# A helical minibinder against a Flavobacterium DUF2141 protein

A tryptophan on a loop marked one edge of this site on the DUF2141 domain-containing protein from Flavobacterium. Beside it lay a floor of aromatic strand residues, crossed by the first helix of a 68-residue minibinder. Every structure and outcome here was predicted by computer, and binding was never measured.

Target sequence: MKTRLTILLSVLVCSVYGQKHNLTITLPNIKNSDGGIHVSVYDSKNKSSFTKIGYEFKVIDFKNDGVKGRYVIKNLPEGEYAIAIYHDENGDKKCNTNLIGIPKEGYGFTRLEKVWSIPKFDECKVLLNKNLSVPINLIY

Starting binder: EDFNYFDQMIMMRVAKKMMPKDEFKRFIKRMKRMVKEGKDKGDEEEVRRKVFEEMFKAYEKVQKAAKQ

Here is the predicted structure of the unmutated complex.
């Protein structure tokens, strides 16, 4: 009796902590295979902090595999995420801008094909409740 | 501290797309002059802050005009 009850309680606890899923990003319009891909993952906990450096849920730098690259963000808890990405063409893991702030590196966000204003989290969010693959169109 | 390269990228690219061409060229020339003067004085962080403020003003102007 105690052994069966202990097993049931352990299964119940695992179920409460939720499932994790992979979120795969593709970059169908990336212009070349140079440098790397800087990925910033924001969750819904701090929506007003979306795009701010230092408020990411996760930051990952990938090797650039060109238009066929699949950039897998593994083991994310179920939930809503917004992804900001830039093409780090020289591999220094920094978004290169000149002093007047006109960047030459491609950038993009989930769900946005064109960017006419500073985006909000809710405009970019995707629901991750299973393994998911989403494209991001980089803007150069 | 409040600078964000994504916001900076977006504001400048939107301004470039939506401002009249001559107005954008004059804005860029003004920004380059500010940077040069600040660099000569060693005030790079203060110049970056002022440049961001001017970018935000240009961005807001374009957003307001687009609503009309």
């Amino acid at each position: 009796m105690k052994t069966r009850l202990t097993i049931l309680l352990s299964v119940l606890v695992c179920s409460v902590y939720g499932q994790k899923h992979n979120l795969t990003i593709t970059l169908p319009n990336i212009k070349n295979s140079d440098g790397g891909i800087h990925v910033s993952v924001y969750d819904s906990k701090n929506k007003s902090s979306f795009t701010k450096i230092g408020y990411e849920f996760k930051v990952i730098d990938f090797k650039n595999d060109g238009v066929k690259g699949r950039y897998v963000i593994k083991n994310l808890p179920e939930g809503e995420y917004a992804i900001a990405i830039y093409h780090d063409e020289n591999g220094d893991k920094k978004c290169n801008t000149n002093l007047i702030g006109i960047p030459k590196e491609g950038y993009g966000f989930t769900r946005l094909e064109k960017v006419w204003s500073i985006p909000k989290f809710d405009e970019c969010k995707v629901l991750l409740n299973k393994n998911l693959s989403v494209p991001i169109n980089l803007i150069y | 501290e409040d600078f964000n390269y994504f916001d900076q990228m977006i504001m400048m690219r939107v301004a470039k797309k939506m401002m009249p061409k001559d107005e954008f060229k004059r804005f860029i020339k003004r920004m380059k002059r500010m940077v040069k003067e600040g660099k000569d004085k060693g005030d790079e962080e203060e110049v970056r802050r002022k440049v961001f403020e001017e970018m935000f003003k240009a961005y807001e102007k374009v957003q307001k005009a687009a609503k009309q």

Each step edited the reference, meaning the best binder so far, and its edits were dropped unless noted.

## The aromatic floor and its edges

The first step was Met9Gln/Tyr59Trp. Met9 in helix 1 touched target Pro103 and Tyr107, while Tyr59 in helix 3 hydrogen-bonded to the target's Ile118 backbone. Predicted affinity fell, and the binder could not be placed reliably. Either a polar group on the floor or an oversized ring may have been responsible.

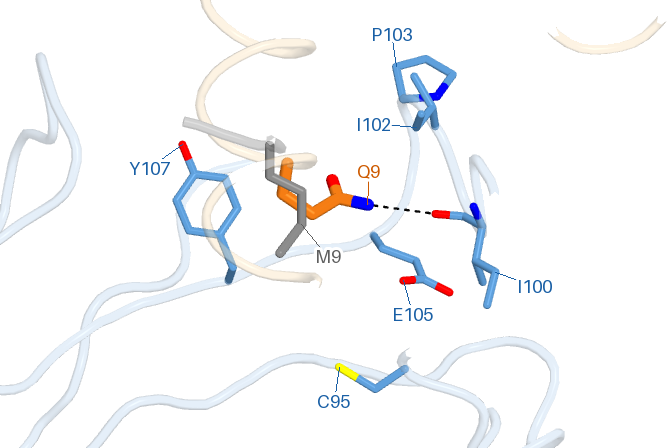
Met9Gln near target Pro103 and Tyr107, with the old side chain gray, the new one orange and the target blue. Here and below, any dashes link polar atoms that lie close in one sampled model; only those that persist from model to model count as bonds in the text.

Next came Asn4Ser/Phe6Val. Asn4, in the binder's opening loop, hydrogen-bonded to target Thr51, and Phe6 lay against target Ala84, Ile85, Tyr86 and Phe109. This pair came out far ahead in the prediction and became the reference. Ser4 kept the bond to Thr51's backbone, Val6 met target Tyr86, Tyr107 and Phe109, and binder Asp2 gained a backbone pairing with target Ile53. Smaller side chains probably let this end seat better, though neither edit was tested alone.

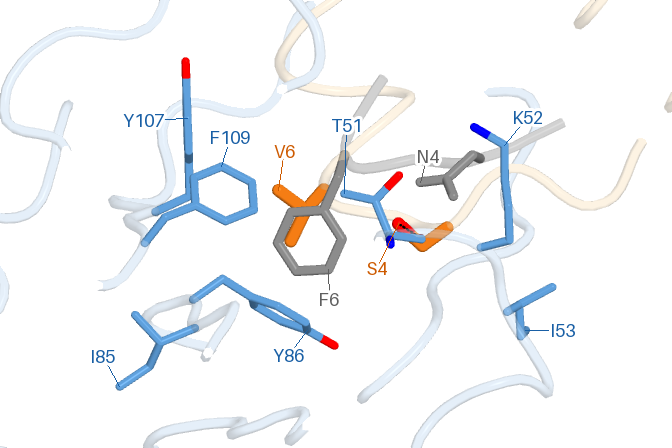
Asn4Ser/Phe6Val with target Thr51, Tyr86, Tyr107 and Phe109.

Arg13Lys/Val14Ile changed a helix 1 arginine that bonded to the backbones of target Pro103, Glu105 and Ile139, and a valine touching target Trp116. Predicted affinity fell sharply. Lys13 bonded to target Tyr140 in place of Ile139, Ile14 still met Trp116, and binder Asp7 lost its salt bridge to target Lys52. These modest shifts hardly explained the size of the drop.

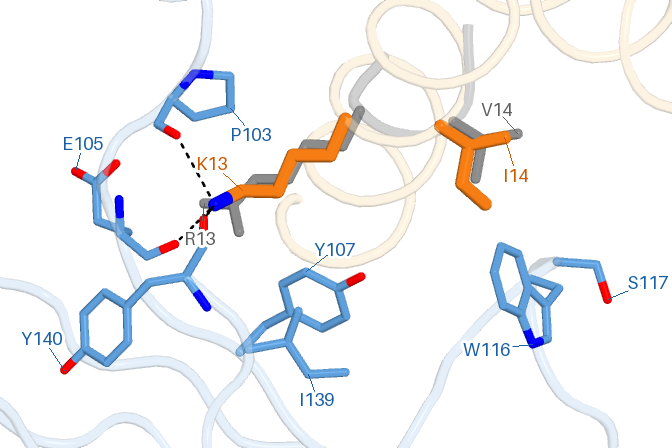
Arg13Lys/Val14Ile with target Pro103, Glu105, Trp116 and Tyr140.

Tyr5Ala replaced a helix 1 ring that touched target Tyr86, Cys95 and Pro103 and hydrogen-bonded to Glu105. The variant came out far behind in the prediction. Alanine reached only Cys95, suggesting that the ring's broad surface, and perhaps its hydroxyl, anchored the helix.

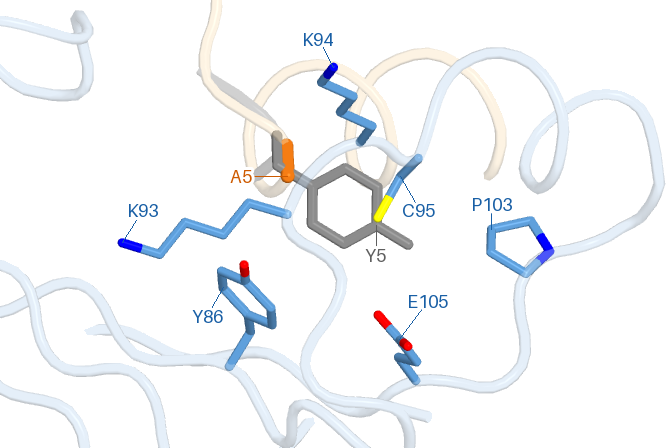
Tyr5Ala with target Tyr86, Cys95, Pro103 and Glu105.

Phe3Val/Tyr5Glu changed that same tyrosine along with a loop phenylalanine resting against target Lys52 and Ile118. Predicted affinity fell steeply, and no dependable complex emerged. Glutamate lacked the ring and may also have been repelled by target Glu105.

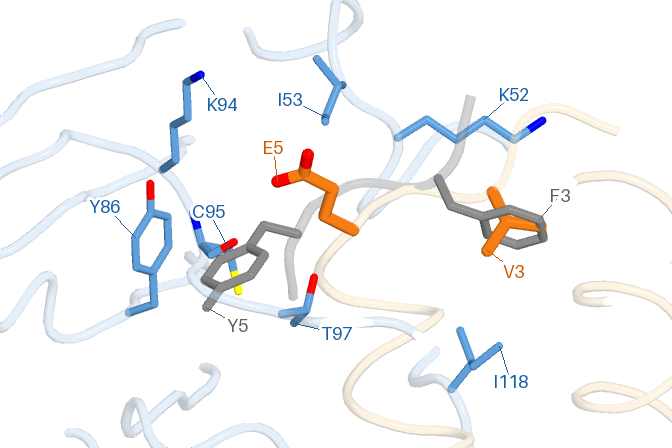
Phe3Val/Tyr5Glu with target Lys52, Tyr86, Cys95 and Ile118.

## The flanking helices and the middle of helix 1

Phe3Leu/Tyr59Phe edited two neighbours of target Ile118, one leaning on it and the other also bonding to its backbone. The prediction put this pair far behind. Leu3 only grazed target Ile53 and Asn96, while Phe59 retained contact with target Ser117 but lost the hydrogen bond. The missing hydroxyl was a plausible cause, although it was not isolated.

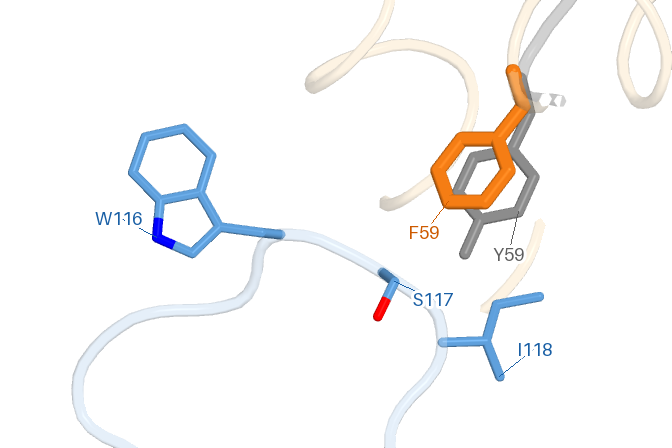
Tyr59Phe with target Trp116, Ser117 and Ile118.

Ile28Leu altered a helix 2 residue that had no lasting hold on the target. Predicted affinity was essentially unchanged. Leucine made no consistent contact either, which likely explained the indifference, and Ile28 stayed.

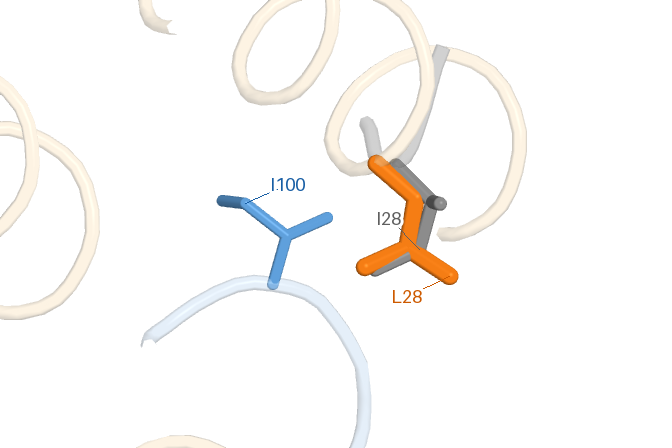
Ile28Leu near target Ile100.

Ile10Glu/Arg13Asp replaced the backbone-bonding arginine and an isoleucine nestled among target Tyr107, Phe109, Val115, Ser117 and Ile118. A large fall in predicted affinity followed, with the binder's placement uncertain. Burying a carboxylate in that greasy pocket was probably costly, and aspartate could not donate arginine's hydrogen bonds.

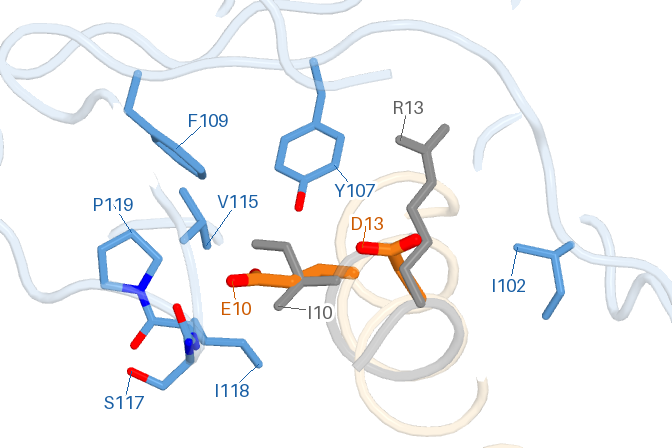
Ile10Glu/Arg13Asp laid onto the reference's pose, with target Tyr107, Phe109 and Ile118.

In Met11Trp/Arg13Tyr, the arginine changed together with a methionine touching target Ile118. The result was far behind in the prediction. No trustworthy arrangement was found, so crowding by two large rings remained only a guess.

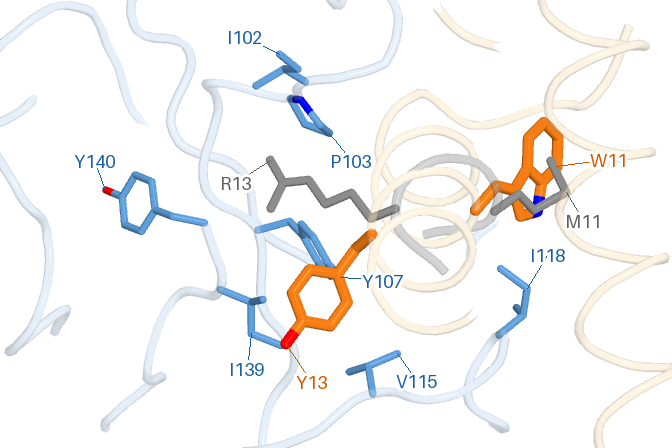
Met11Trp/Arg13Tyr with target Tyr107, Ile118 and Ile139.

## The loops around the rim

Ser4Tyr/Ile28Phe changed the serine bonded to target Thr51 and the unengaged helix 2 isoleucine. Predicted affinity fell a long way. Tyr4 bonded to target Ser40 and touched Thr51, Ile53 and Tyr86, and Phe28 reached target Ile102, but binder Asp2 lost its backbone pairing. The added bulk may have displaced the opening loop.

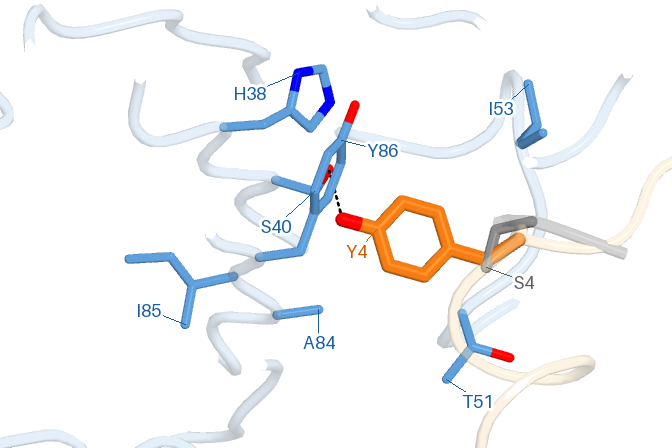
Ser4Tyr with target Ser40, Thr51, Ile53 and Tyr86.

Val14Glu/Lys17Gln replaced the helix 1 residues lying against target Trp116. This variant came out behind in the prediction. Glu14 still touched the tryptophan, but Gln17 let go. The indole likely preferred nonpolar valine and lysine's long, positively charged chain.

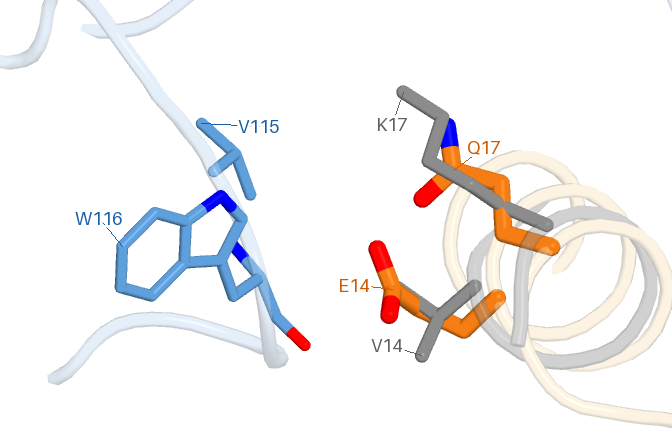
Val14Glu/Lys17Gln with target Val115 and Trp116.

Phe3Glu/Phe24Tyr edited the loop ring on target Lys52 and Ile118 and a helix 2 ring on target Ile102. The prediction was about level, so the reference stood. Both new residues merely brushed the target, suggesting that neither original contact was essential. Binder Asp2 lost its pairing here too, so that bond alone was unlikely to decide outcomes.

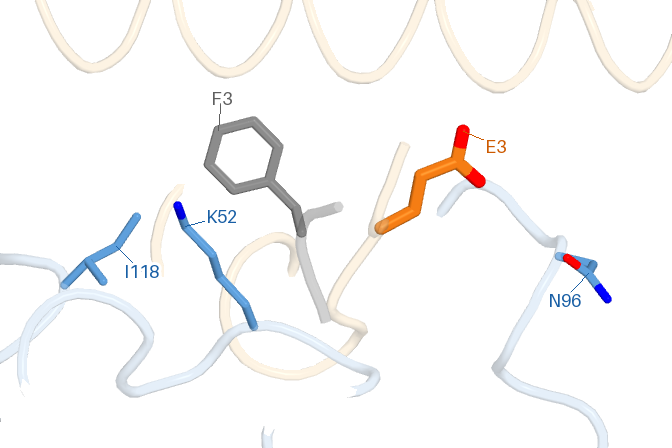
Phe3Glu with target Lys52, Asn96 and Ile118.

Val14Phe/Lys32Leu changed the valine beside target Trp116 and a helix 2 lysine resting on target Ile100. Predicted affinity fell heavily, leaving no reliable complex to inspect. Phenylalanine may have crowded the tryptophan, but the leucine's share was unknown.

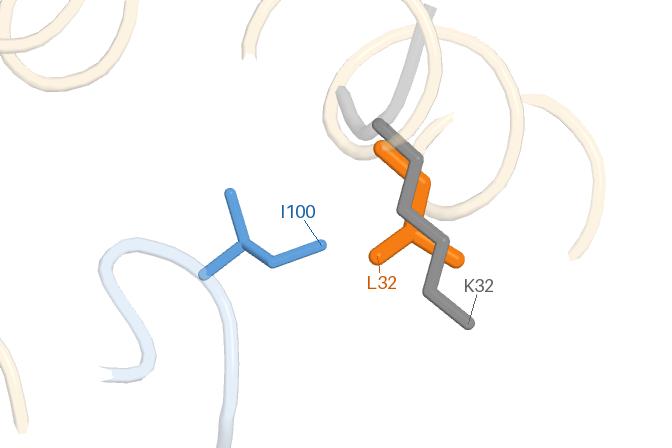
Lys32Leu beside target Ile100.

## Helix 1 and its neighbours

Arg13His/Lys32Tyr again replaced the arginine bonded to the target's backbone and the lysine on target Ile100. The pair landed far behind in the prediction. His13 touched target Tyr107 and Ile139 without the old hydrogen bonds, Tyr32 stayed on Ile100, and the binder's opening loop lost contacts. The contacts did not reveal which edit mattered more.

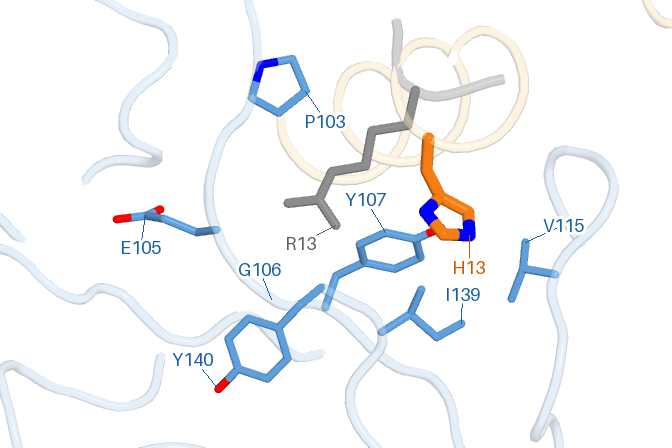
Arg13His with target Pro103, Glu105, Tyr107 and Ile139.

Arg13His/Gln63Leu combined the same histidine with an edit in helix 3, where Gln63 bonded to the target's Trp116 backbone. Predicted affinity rose, and both edits entered the reference. His13 hydrogen-bonded to target Tyr107, Leu63 lay against target Ser117, and binder Tyr5 and Met9 picked up target Leu99. Since histidine appeared in both a loss and a gain, its partner edit probably made the difference.

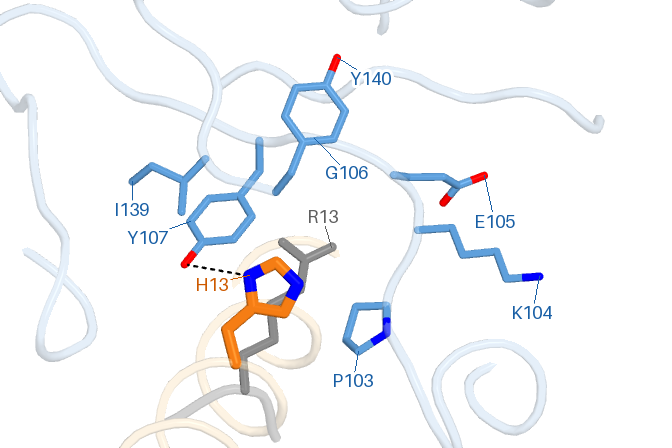
Arg13His with target Tyr107, Ile139 and Tyr140.

Ile10Val removed one carbon from the side chain in the target pocket lined by Tyr107, Phe109, Val115, Ser117 and Ile118. It came out ahead in the prediction and was carried forward. Valine touched all the same residues, while binder His13 lost its bond to Tyr107. An easier fit was possible, but the contacts offered no clear reason.

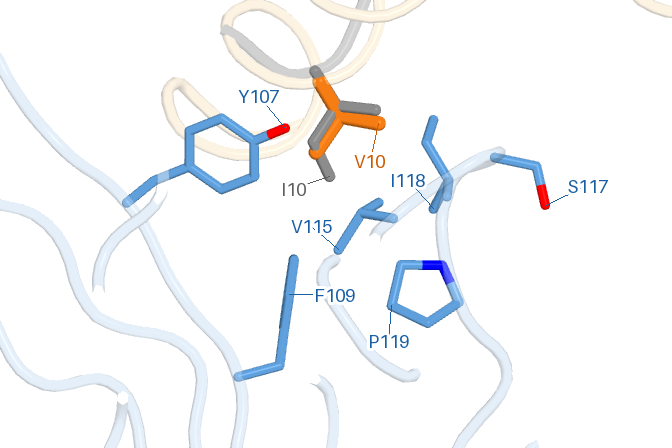
Ile10Val with target Tyr107, Phe109, Val115 and Ile118.

Asp7Gln changed a helix 1 residue that bonded to target Thr51, touched Ile118 and formed a salt bridge with Lys52. Predicted affinity fell. Gln7 kept Thr51 and Ile118 but lost the bridge, and binder Asp2 and Phe3 lost contacts as well. The charge pair may have steadied that whole end.

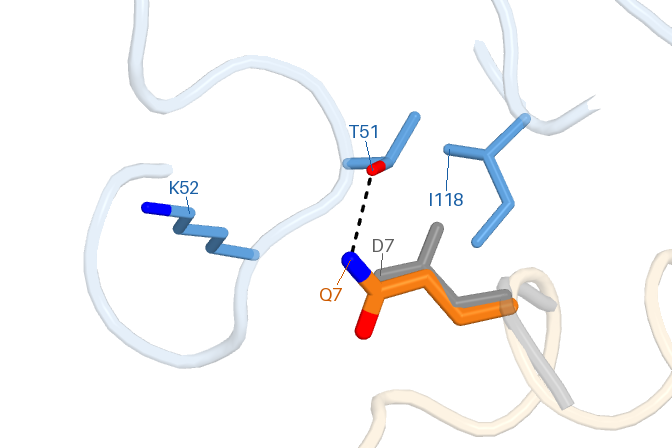
Asp7Gln with target Thr51, Lys52 and Ile118.

## The whole interface

The best design carried Asn4Ser/Phe6Val/Ile10Val/Arg13His/Gln63Leu. It came out far ahead of the start in the prediction, with a confidently modelled interface.

Final binder: EDFSYVDQMVMMHVAKKMMPKDEFKRFIKRMKRMVKEGKDKGDEEEVRRKVFEEMFKAYEKVLKAAKQ

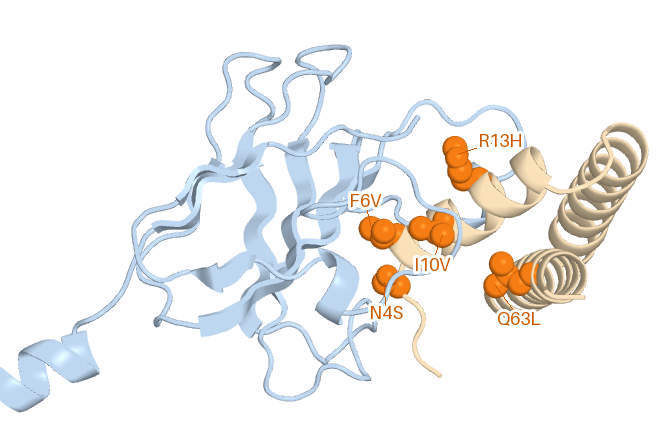
The final complex, with the target pale blue, the binder pale orange and the edited side chains as orange spheres.

The predictions favored compact side chains where helix 1 crossed the target: valines at binder positions 6 and 10 over target Tyr107 and Phe109, preceded by serine at 4. Around them they favored binder Tyr5 against target Tyr86, a negative charge at 7 for target Lys52, and binder Val14 and Lys17 beside target Trp116. In helix 3, they favored keeping Tyr59 bonded to the target's Ile118 backbone, and pairing Leu63 with binder His13. Binder positions 3, 24 and 28 each tolerated some change.

The clearest things to avoid, by prediction, were cutting Tyr5 to alanine and neutralizing Asp7. Paired edits also argued, less directly, against acids at binder positions 5, 10, 13 and 14 and large rings at 4, 11 and 14.